How does a small protein hold on to a surface that is greasy in one place and charged in the next? The target is the endoribonuclease YbeY from Planctomycetota, and the binder is a minibinder of 94 residues. The structures and the outcomes alike are computed: each effect is read from a predicted model, judged where the two proteins meet, and nothing is measured. Whether any of these designs really binds is unknown.

Target sequence: MNVLIANQQQRLVVDEERVAAVARQLLTEAGYTQGELSVAVVDDPTIHALNVRHLQHDYPTDVLSFTLLDSPPRIEGEVIVSAETAADNAVDYGWSADSELLLYVIHGVLHLVGYRDKTDDEISEMRAAEARALAAFGVALPSADEARS
Starting binder sequence: SNLSLGEIILNFLKKLKKIAREEKRKSFYKEEFSEEDKEWVKELIKEDPFFQDFLKDLGEEEKEKVINVLAPIIARMLRRLLKHPGQKIKVEVT

A model of the two together, with the target as the first chain:
């Protein structure tokens, strides 16, 4: 399972080894042991422009996931996250920009492996999986995250 | 009436695969692809009517930023598609 990091911004210094390790662990736990994932780290204008209205809801997203092939145990995909959004939102939630960015990567990979977040039950399952993935890497969600919709 | 981003990318990848074979572009079969390969993809995005329709409401600076992000992603997808012929492909954006 190969994970590549494409850093296309200078707002944050990205811990590429940790991002790749988190993504690889999530993919492996979901039964994917073959293929390639790329994680692209970009700025806000780029991810917002990509997200405009293609998902048929009014909420902006800080993460996009592209599944090219899903044939277990093989997966091929791309995850796009915004470092600028992560840095800005991290202030609101009271934790590090690195932790917020890691959460976005986790969120994107969980989408690739089949998690969704349209219903209350799906949202609850997604947030539980995010917390477990963060905890496995020694990161605890901040208290203010309870306001995260 | 409008195609999703995933549908636009999937149709574009099929077009690129055909063009790459017709032009005998062997660089995409290698482990690494060049900046020239990325520029080739960027130029084809700019010529694709479905991508142009998707990007139509963006200013020129924003279009260029989006194309700069998409081109290497699409180039990697094309390489995977060319190295593994006969695999089913599906582009889903979430």
């Amino acid at each position: 399972m190969n994970v590549l990091i494409a850093n296309q911004q200078q707002r944050l210094v990205v811990d590429e080894e940790r991002v790749a390790a988190v993504a690889r662990q999530l993919l492996t736990e979901a039964g994917y042991t073959q293929g390639e994932l790329s994680v692209a780290v970009v700025d806000d204008p780029t991810i917002h422009a990509l997200n405009v209205r293609h998902l048929q809801h009014d909420y902006p997203t800080d993460v996009l996931s592209f599944t090219l092939l899903d044939s277990p145990p093989r997966i091929e995909g791309e995850v796009i996250v915004s470092a600028e959004t992560a840095a800005d939102n991290a202030v609101d939630y009271g934790w590090s920009a690195d932790s917020e960015l890691l959460l976005y990567v986790i969120h994107g990979v969980l989408h690739l492996v089949g998690y969704r977040d349209k219903t209350d039950d799906e949202i609850s399952e997604m947030r539980a999986a995010e917390a477990r993935a963060l905890a496995a890497f020694g990161v605890a969600l901040p208290s203010a995250d309870e306001a995260r919709s | 009436s409008n195609l999703s981003l995933g549908e636009i990318i999937l149709n574009f990848l099929k077009k690129l695969k055909k063009i790459a074979r017709e032009e005998k572009r062997k660089s995409f079969y290698k482990e690494e692809f060049s900046e020239e390969d990325k520029e080739w993809v960027k130029e084809l995005i700019k010529e694709d009517p479905f991508f142009q329709d998707f990007l139509k409401d963006l200013g020129e600076e924003e279009k260029e930023k989006v194309i700069n992000v998409l081109a290497p992603i699409i180039a990697r997808m094309l390489r995977r598609l060319l190295k593994h012929p006969g695999q089913k492909i599906k582009v889903e954006v979430t």

Look first at what the site offers. The target has a strand running through Val63, Leu64, Ser65, Phe66, Thr67 and Leu68, with backbone groups free to pair and greasy side chains beside them. Near it lie acidic Glu36, Glu76 and Glu78, a helix carrying Thr46 and Leu50, and the histidines His107 and His111. In the starting model, the binder lays its last strand along the target's strand, while its helices 1 and 4 cover the greasy and acidic parts. Every replacement below is in the binder, and each variant is compared with the parent sequence, meaning the best design so far.

What's the verdict on P72H, in helix 4, together with K88Y, in the loop before the last strand? Unfavourable, with weaker predicted binding, so the parent sequence stays. Before the change, Pro72 only grazes the target's Gln8, and Lys88 only grazes its Leu69. Afterwards the model settles on no arrangement it can trust, so the contacts cannot explain the loss or divide it between the two replacements.

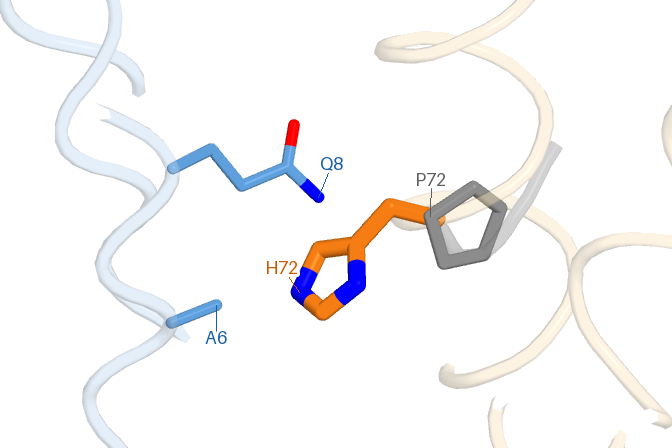
P72H in the binder, with the old side chain gray, the new one orange, and the target's Ala6 and Gln8 blue. The close-ups each come from a single predicted structure, whose polar contacts are dashed; a bond that most other predictions lack is treated as absent in the text.

Can you help me understand what I73N, in helix 4, does to how well the binder recognises the target? Predicted recognition looks essentially the same, and the replacement is not kept. Ile73 rests against the target's Glu78 and Ile80. Asn73 still touches both and adds a hydrogen bond to Glu78. Perhaps the polar gain offsets the loss of a greasier side chain.

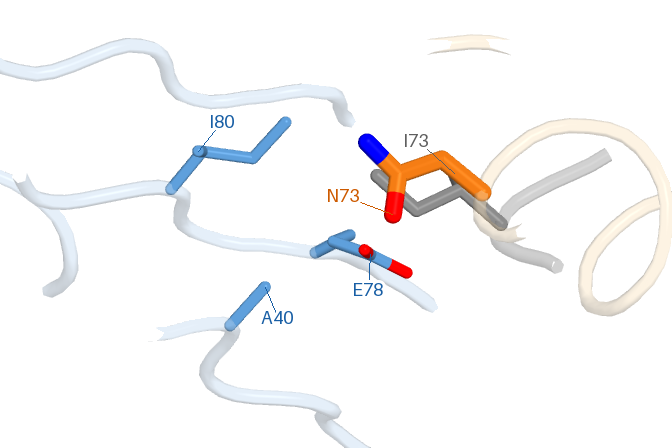
I73N, shown with the target's Ala40, Glu78 and Ile80.

Is there any binding penalty from G6A, in helix 1, made together with T94S, at the end of the last strand? None; it's a predicted bonus, and both replacements join the parent sequence. Gly6 has no steady contact, while Ala6 lightly touches the target's Leu64 and Phe66. Thr94 pairs backbone to backbone with Ser65 and leans on His111. Ser94 pairs with Val63 instead, and hydrogen-bonds to His107 and His111. The whole binder shifts, so contacts change elsewhere too: Val69 gains a backbone hydrogen bond to Gln8, while Leu5 leaves Phe66. Serine's smaller size may suit the crowded end of the strand, but the pair is not separated.

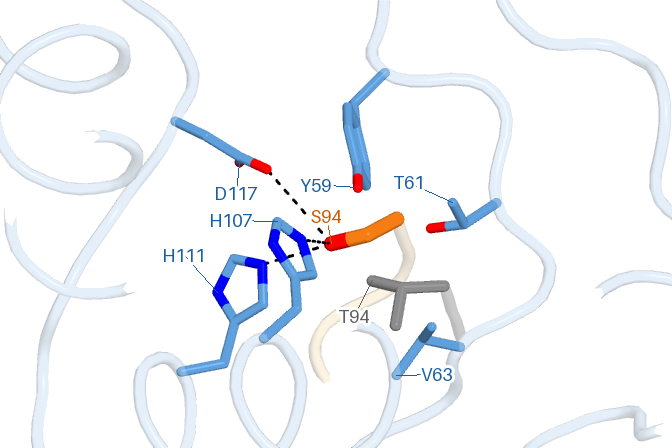
T94S, with the old binder laid onto the new pose, near the target's Tyr59, Thr61, Val63, His107, His111 and Asp117.

Could N2H, near the start of the chain, and L81R, in helix 4, cost the binder some of its grip on the target? Yes, the predicted grip loosens greatly, and the parent sequence stands. Asn2 has no steady contact beforehand, whereas Leu81 sits against the target's Leu68. The new model gives no trustworthy placement for either residue. A charged arginine is a poor stand-in for a greasy leucine facing another leucine, which may be part of the trouble, though the variant does not prove it.

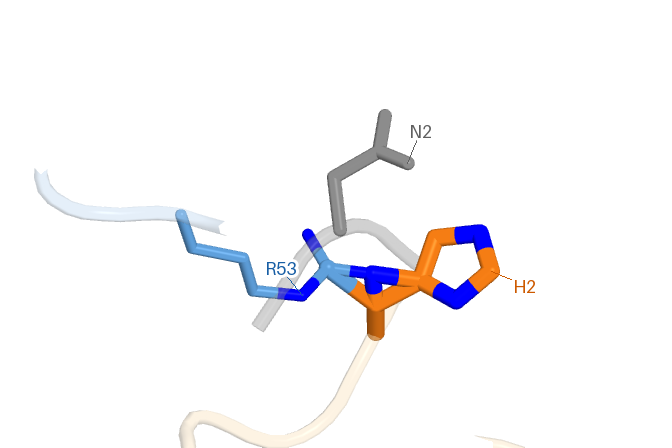
N2H, shown with the target's Arg53.

Is V91G, in the last strand, harmful or helpful to the complex with the target? Helpful, by prediction, and Gly91 enters the parent sequence. That may surprise you, because Val91 packs against the target's Phe66 and Gly91 merely grazes Phe66 and Ser65. But look at the neighbours: Ala6 now packs on Phe66, Ile89 reaches Leu68, and Glu92 hydrogen-bonds to His111. Removing the bulk of valine may leave them room to settle. As the only replacement here, V91G owns this result.

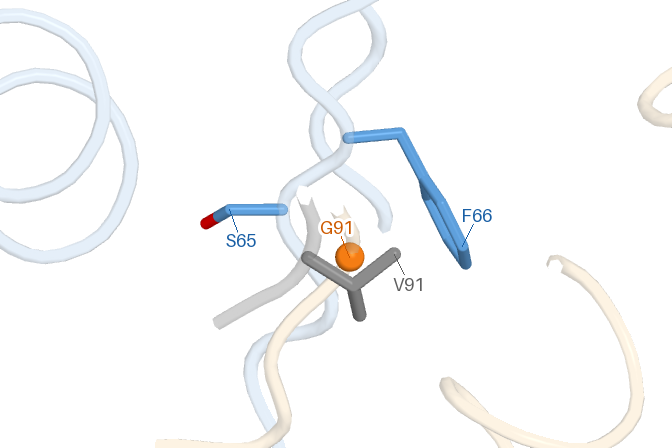
V91G, shown with the target's Ser65 and Phe66.

In what direction, if any, would E61K, in helix 4, move binding to the target? No direction; predicted binding stays put, and Glu61 is kept. Neither Glu61 nor Lys61 steadily touches the target, so reversing the charge here probably matters little. The neighbouring Glu62 picks up a hydrogen bond to Thr46, with no visible benefit.

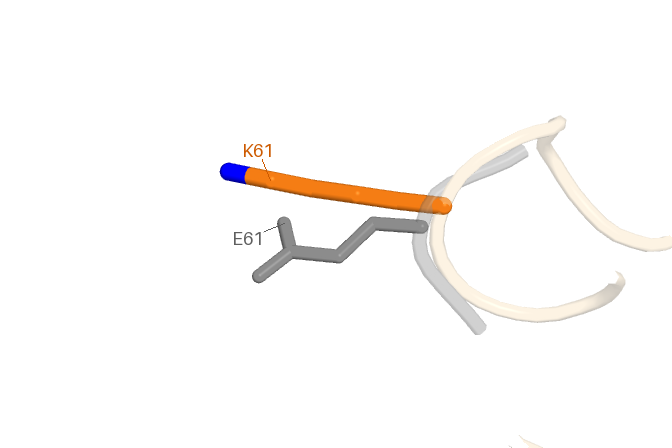
E61K, with no target residue close enough to be drawn.

What's the verdict on S4N, near the start of the chain, with L10V, in helix 1? Favourable: predicted binding improves, and both replacements are carried forward. Residue 4 has no steady target contact before or after. Leu10 only skims the target's Phe66, while Val10 packs against it, even as Ile89 lets go of Leu68. The smaller valine may simply fit better beside that ring, but since the two changes arrive together, neither can claim the gain.

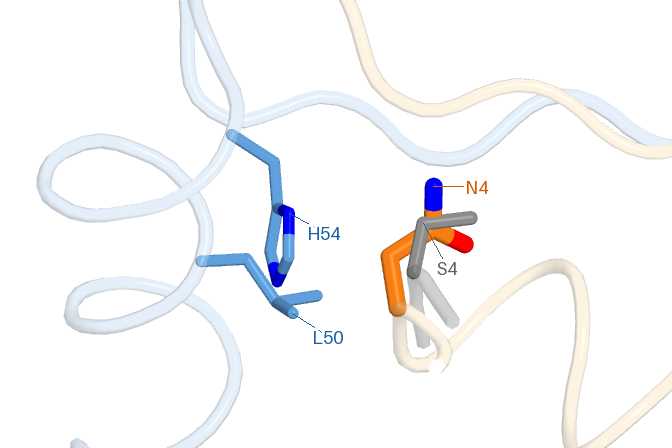
S4N, shown with the target's Leu50 and His54.

And K46R, in helix 2: what does it do to how well the binder recognises the target? Predicted recognition is essentially unchanged, and Lys46 remains. Neither side chain steadily touches the target, and the positive charge is preserved, so little change is to be expected. A new backbone hydrogen bond from Leu5 to the target's Asn51 does not shift the result.

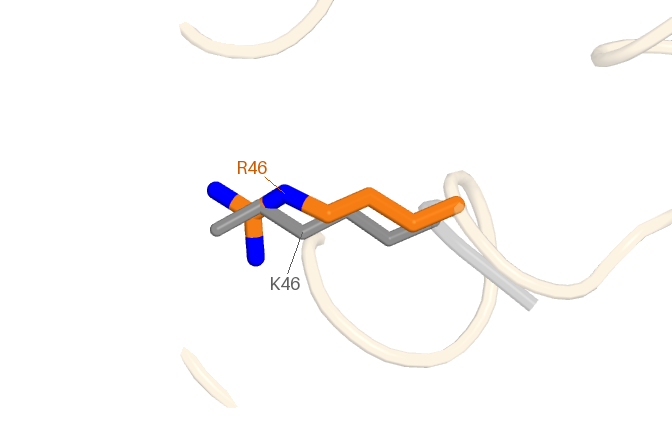
K46R, with no target residue close enough to be drawn.

Any binding penalty from K30E, in a loop? None, and no bonus either, according to the prediction; Lys30 stays. The charge flips from positive to negative, yet the residue has no steady target contact in either form. Distance from the interface is the likely reason.

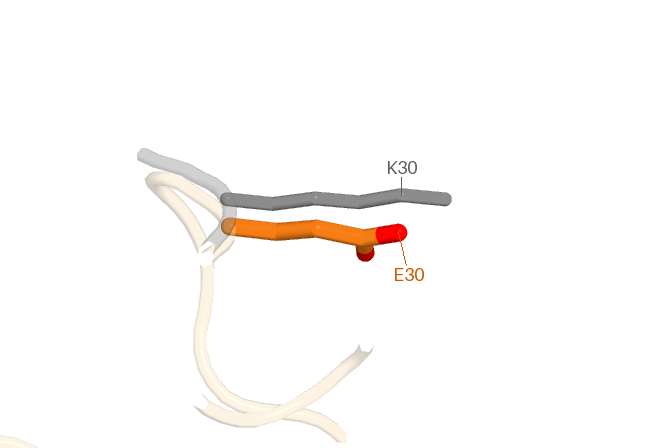
K30E, with no target residue close enough to be drawn.

Could R80F, in helix 4, and K90T, in the last strand, cost the binder some of its grip? No, the predicted grip stays about as before, and neither replacement is kept. Arg80 forms salt bridges with the target's Glu36, Glu76 and Glu78, hydrogen-bonds to the backbone of Glu36 and Gly77, and packs on Leu68. Phe80 gives up the charge pairing and packs on Leu68, Leu69 and Glu76. Thr90 keeps the backbone pairing with Thr67. Perhaps the salt bridges add less than they seem to, since charges must give up water to form them.

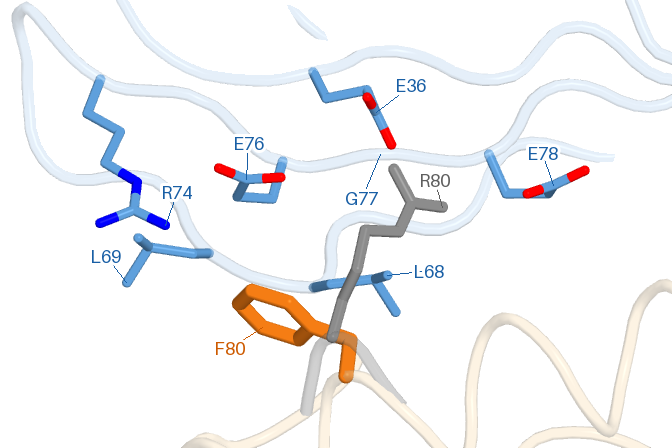
R80F, shown with the target's Glu36, Leu68, Leu69, Arg74, Glu76, Gly77 and Glu78.

Is the pair K65R, in helix 4, and K88P, in the loop before the last strand, harmful or helpful to the complex? Neither; it is predicted to be roughly neutral, and the parent sequence is unchanged. Lys65 grazes the target's Asp44, and Arg65 grazes Asp44 and Thr46 with the same positive charge. Residue 88 skims Thr67 and Leu68 either way. With such light contacts, a small effect is reasonable.

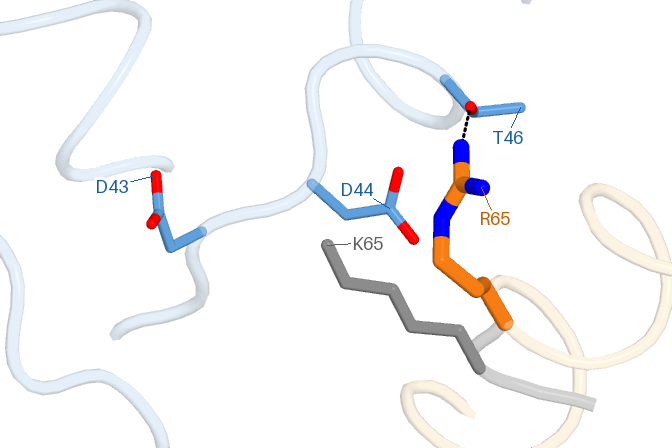
K65R, shown with the target's Asp43, Asp44 and Thr46.

In what direction, if any, would L5V, in helix 1, and F54H, in helix 3, move binding? No clear direction; the prediction stays level, and neither is adopted. Leu5 packs on the target's Leu64, and Val5 packs on both Leu64 and Leu50. The binder's Phe54 packs on Leu50. Its replacement still does, while also touching the target's own His54 and hydrogen-bonding to the backbone of Leu50. The greasy contacts largely survive, which may be why little changes.

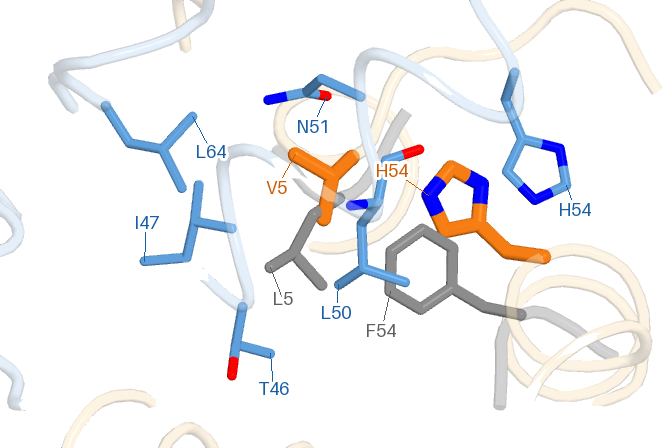
L5V and F54H, shown with the target's Thr46, Ile47, Leu50, Asn51, His54 and Leu64.

What's the verdict on L5A, in helix 1, with M77F, in helix 4? Unfavourable, with much weaker predicted binding; both are dropped. Ala5 packs on the target's Leu50 rather than Leu64. Met77 packs on Phe66, Leu68 and Glu78, and Phe77 loses Leu68. A stiff aromatic ring may fit less well than flexible methionine, but shrinking residue 5 could matter as well, and this variant cannot separate them.

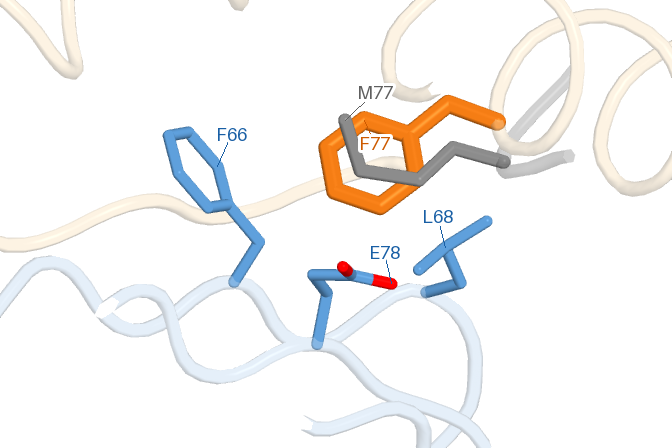
M77F, shown with the target's Phe66, Leu68 and Glu78.

How does K90P, in the last strand, affect the binder's recognition of the target? Predicted recognition suffers badly, and Lys90 is retained. Lys90 pairs backbone to backbone with the target's Thr67. Pro90 packs on Thr67 and Leu68 but loses that pairing, and Glu92 loses its own pairing with Ser65. Proline has no backbone N-H to offer, which probably disrupts the strand. The replacement is alone here, so the loss belongs to it.

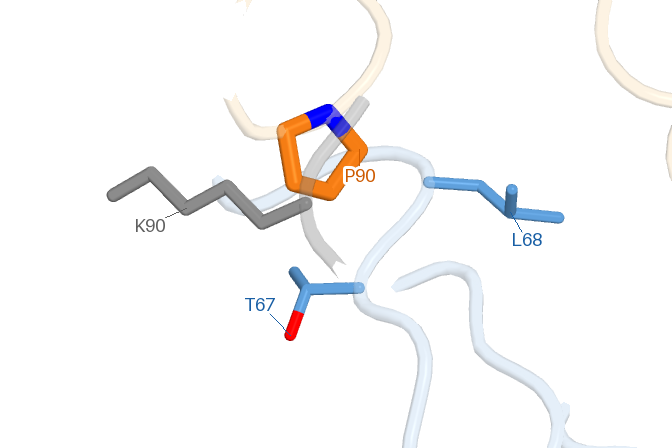
K90P, shown with the target's Thr67 and Leu68.

Any binding penalty from F54Y, in helix 3, together with E62T, in helix 4? None, and no bonus either, by prediction; the parent sequence holds. Tyr54 still packs on the target's Leu50, touches its His54, and gains hydrogen bonds to Asn51 and the backbone of Leu50. Thr62 now packs on Thr46. The added contacts do not explain why the result stays flat.

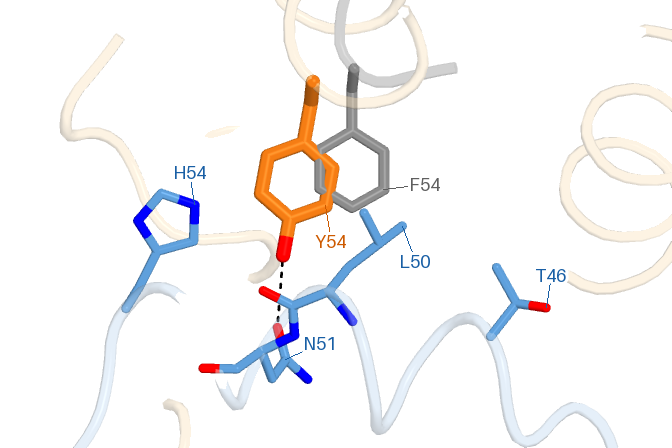
F54Y, shown with the target's Thr46, Leu50, Asn51 and His54.

Could R80T, this time alone in helix 4, cost the binder some of its grip? No, the predicted grip stays about as before, and Arg80 remains. Thr80 keeps packing on the target's Leu68 and touches Glu76, but the salt bridges and backbone hydrogen bonds are gone. This again suggests that the charge pairing adds little overall.

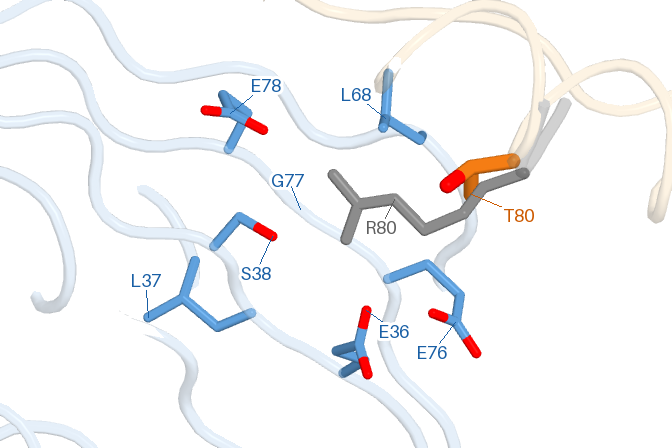
R80T, shown with the target's Glu36, Leu37, Ser38, Leu68, Glu76, Gly77 and Glu78.

Is M77F, in helix 4, made with H84N, in the loop that follows, harmful or helpful to the complex? Very harmful, by prediction, and both are rejected. Phe77 keeps the contacts of Met77 and adds Gly77, so its own contacts do not reveal the problem. Elsewhere Leu5 leaves the target's Leu64, Val10 leaves Phe66, and residue 84 loses its light touches. A bulkier, stiffer ring may push neighbours out of place, though H84N could contribute.

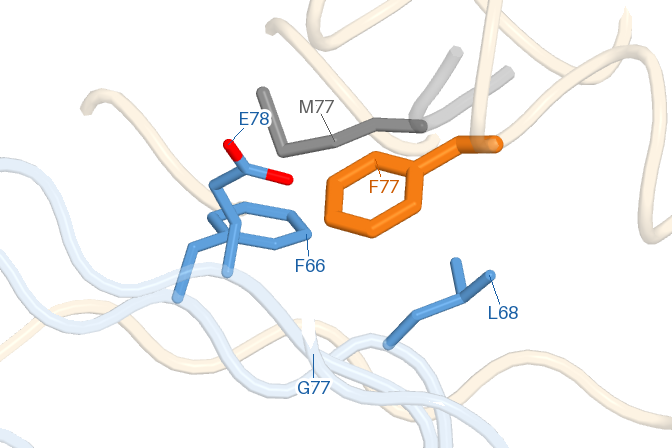
M77F, shown with the target's Phe66, Leu68, Gly77 and Glu78.

So which design is the overall best? It is the parent sequence that now carries S4N, G6A, L10V, V91G and T94S, and its predicted binding is far stronger than that of the starting design.

Final binder sequence: SNLNLAEIIVNFLKKLKKIAREEKRKSFYKEEFSEEDKEWVKELIKEDPFFQDFLKDLGEEEKEKVINVLAPIIARMLRRLLKHPGQKIKGEVS

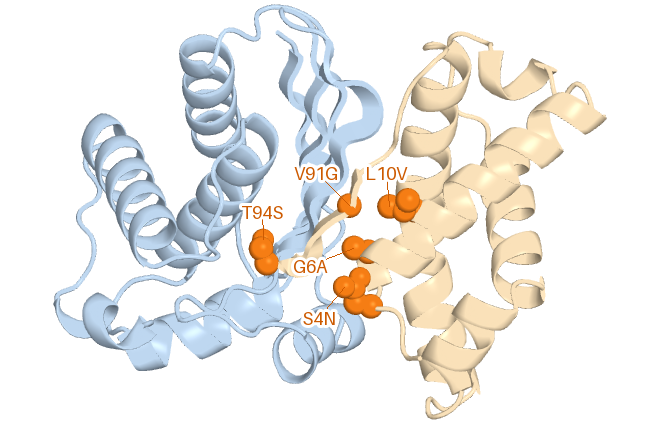
The whole final complex, with the target pale blue, the binder pale orange, and the side chains that differ from the start shown as orange spheres.

What, then, does this target want from a binder? The predictions favor a last strand that pairs cleanly with the target's strand. Keep proline out of position 90, put glycine at 91, and consider serine at 94, near the histidines, remembering that T94S arrived with G6A. Against Phe66 and its neighbours, they favor compact greasy side chains on helix 1: alanine at 6 and valine at 10, each supported only as part of a pair. Position 5 accepts leucine or, alongside F54H, valine; alanine there is doubtful.

On helix 4, keep methionine at 77, since both variants with phenylalanine there fare much worse, though never with that change alone. Keep leucine at 81 and avoid arginine, with the caution that L81R was also paired. Positions 73 and 80 are more forgiving: asparagine does about as well as isoleucine at 73, and threonine about as well as arginine at 80, despite the acidic surroundings. Position 54 tolerates phenylalanine, tyrosine or histidine in the combinations tried. The broader lesson is to protect the strand pairing and the close greasy fit first, and not to assume that another salt bridge or hydrogen bond will strengthen the predicted complex.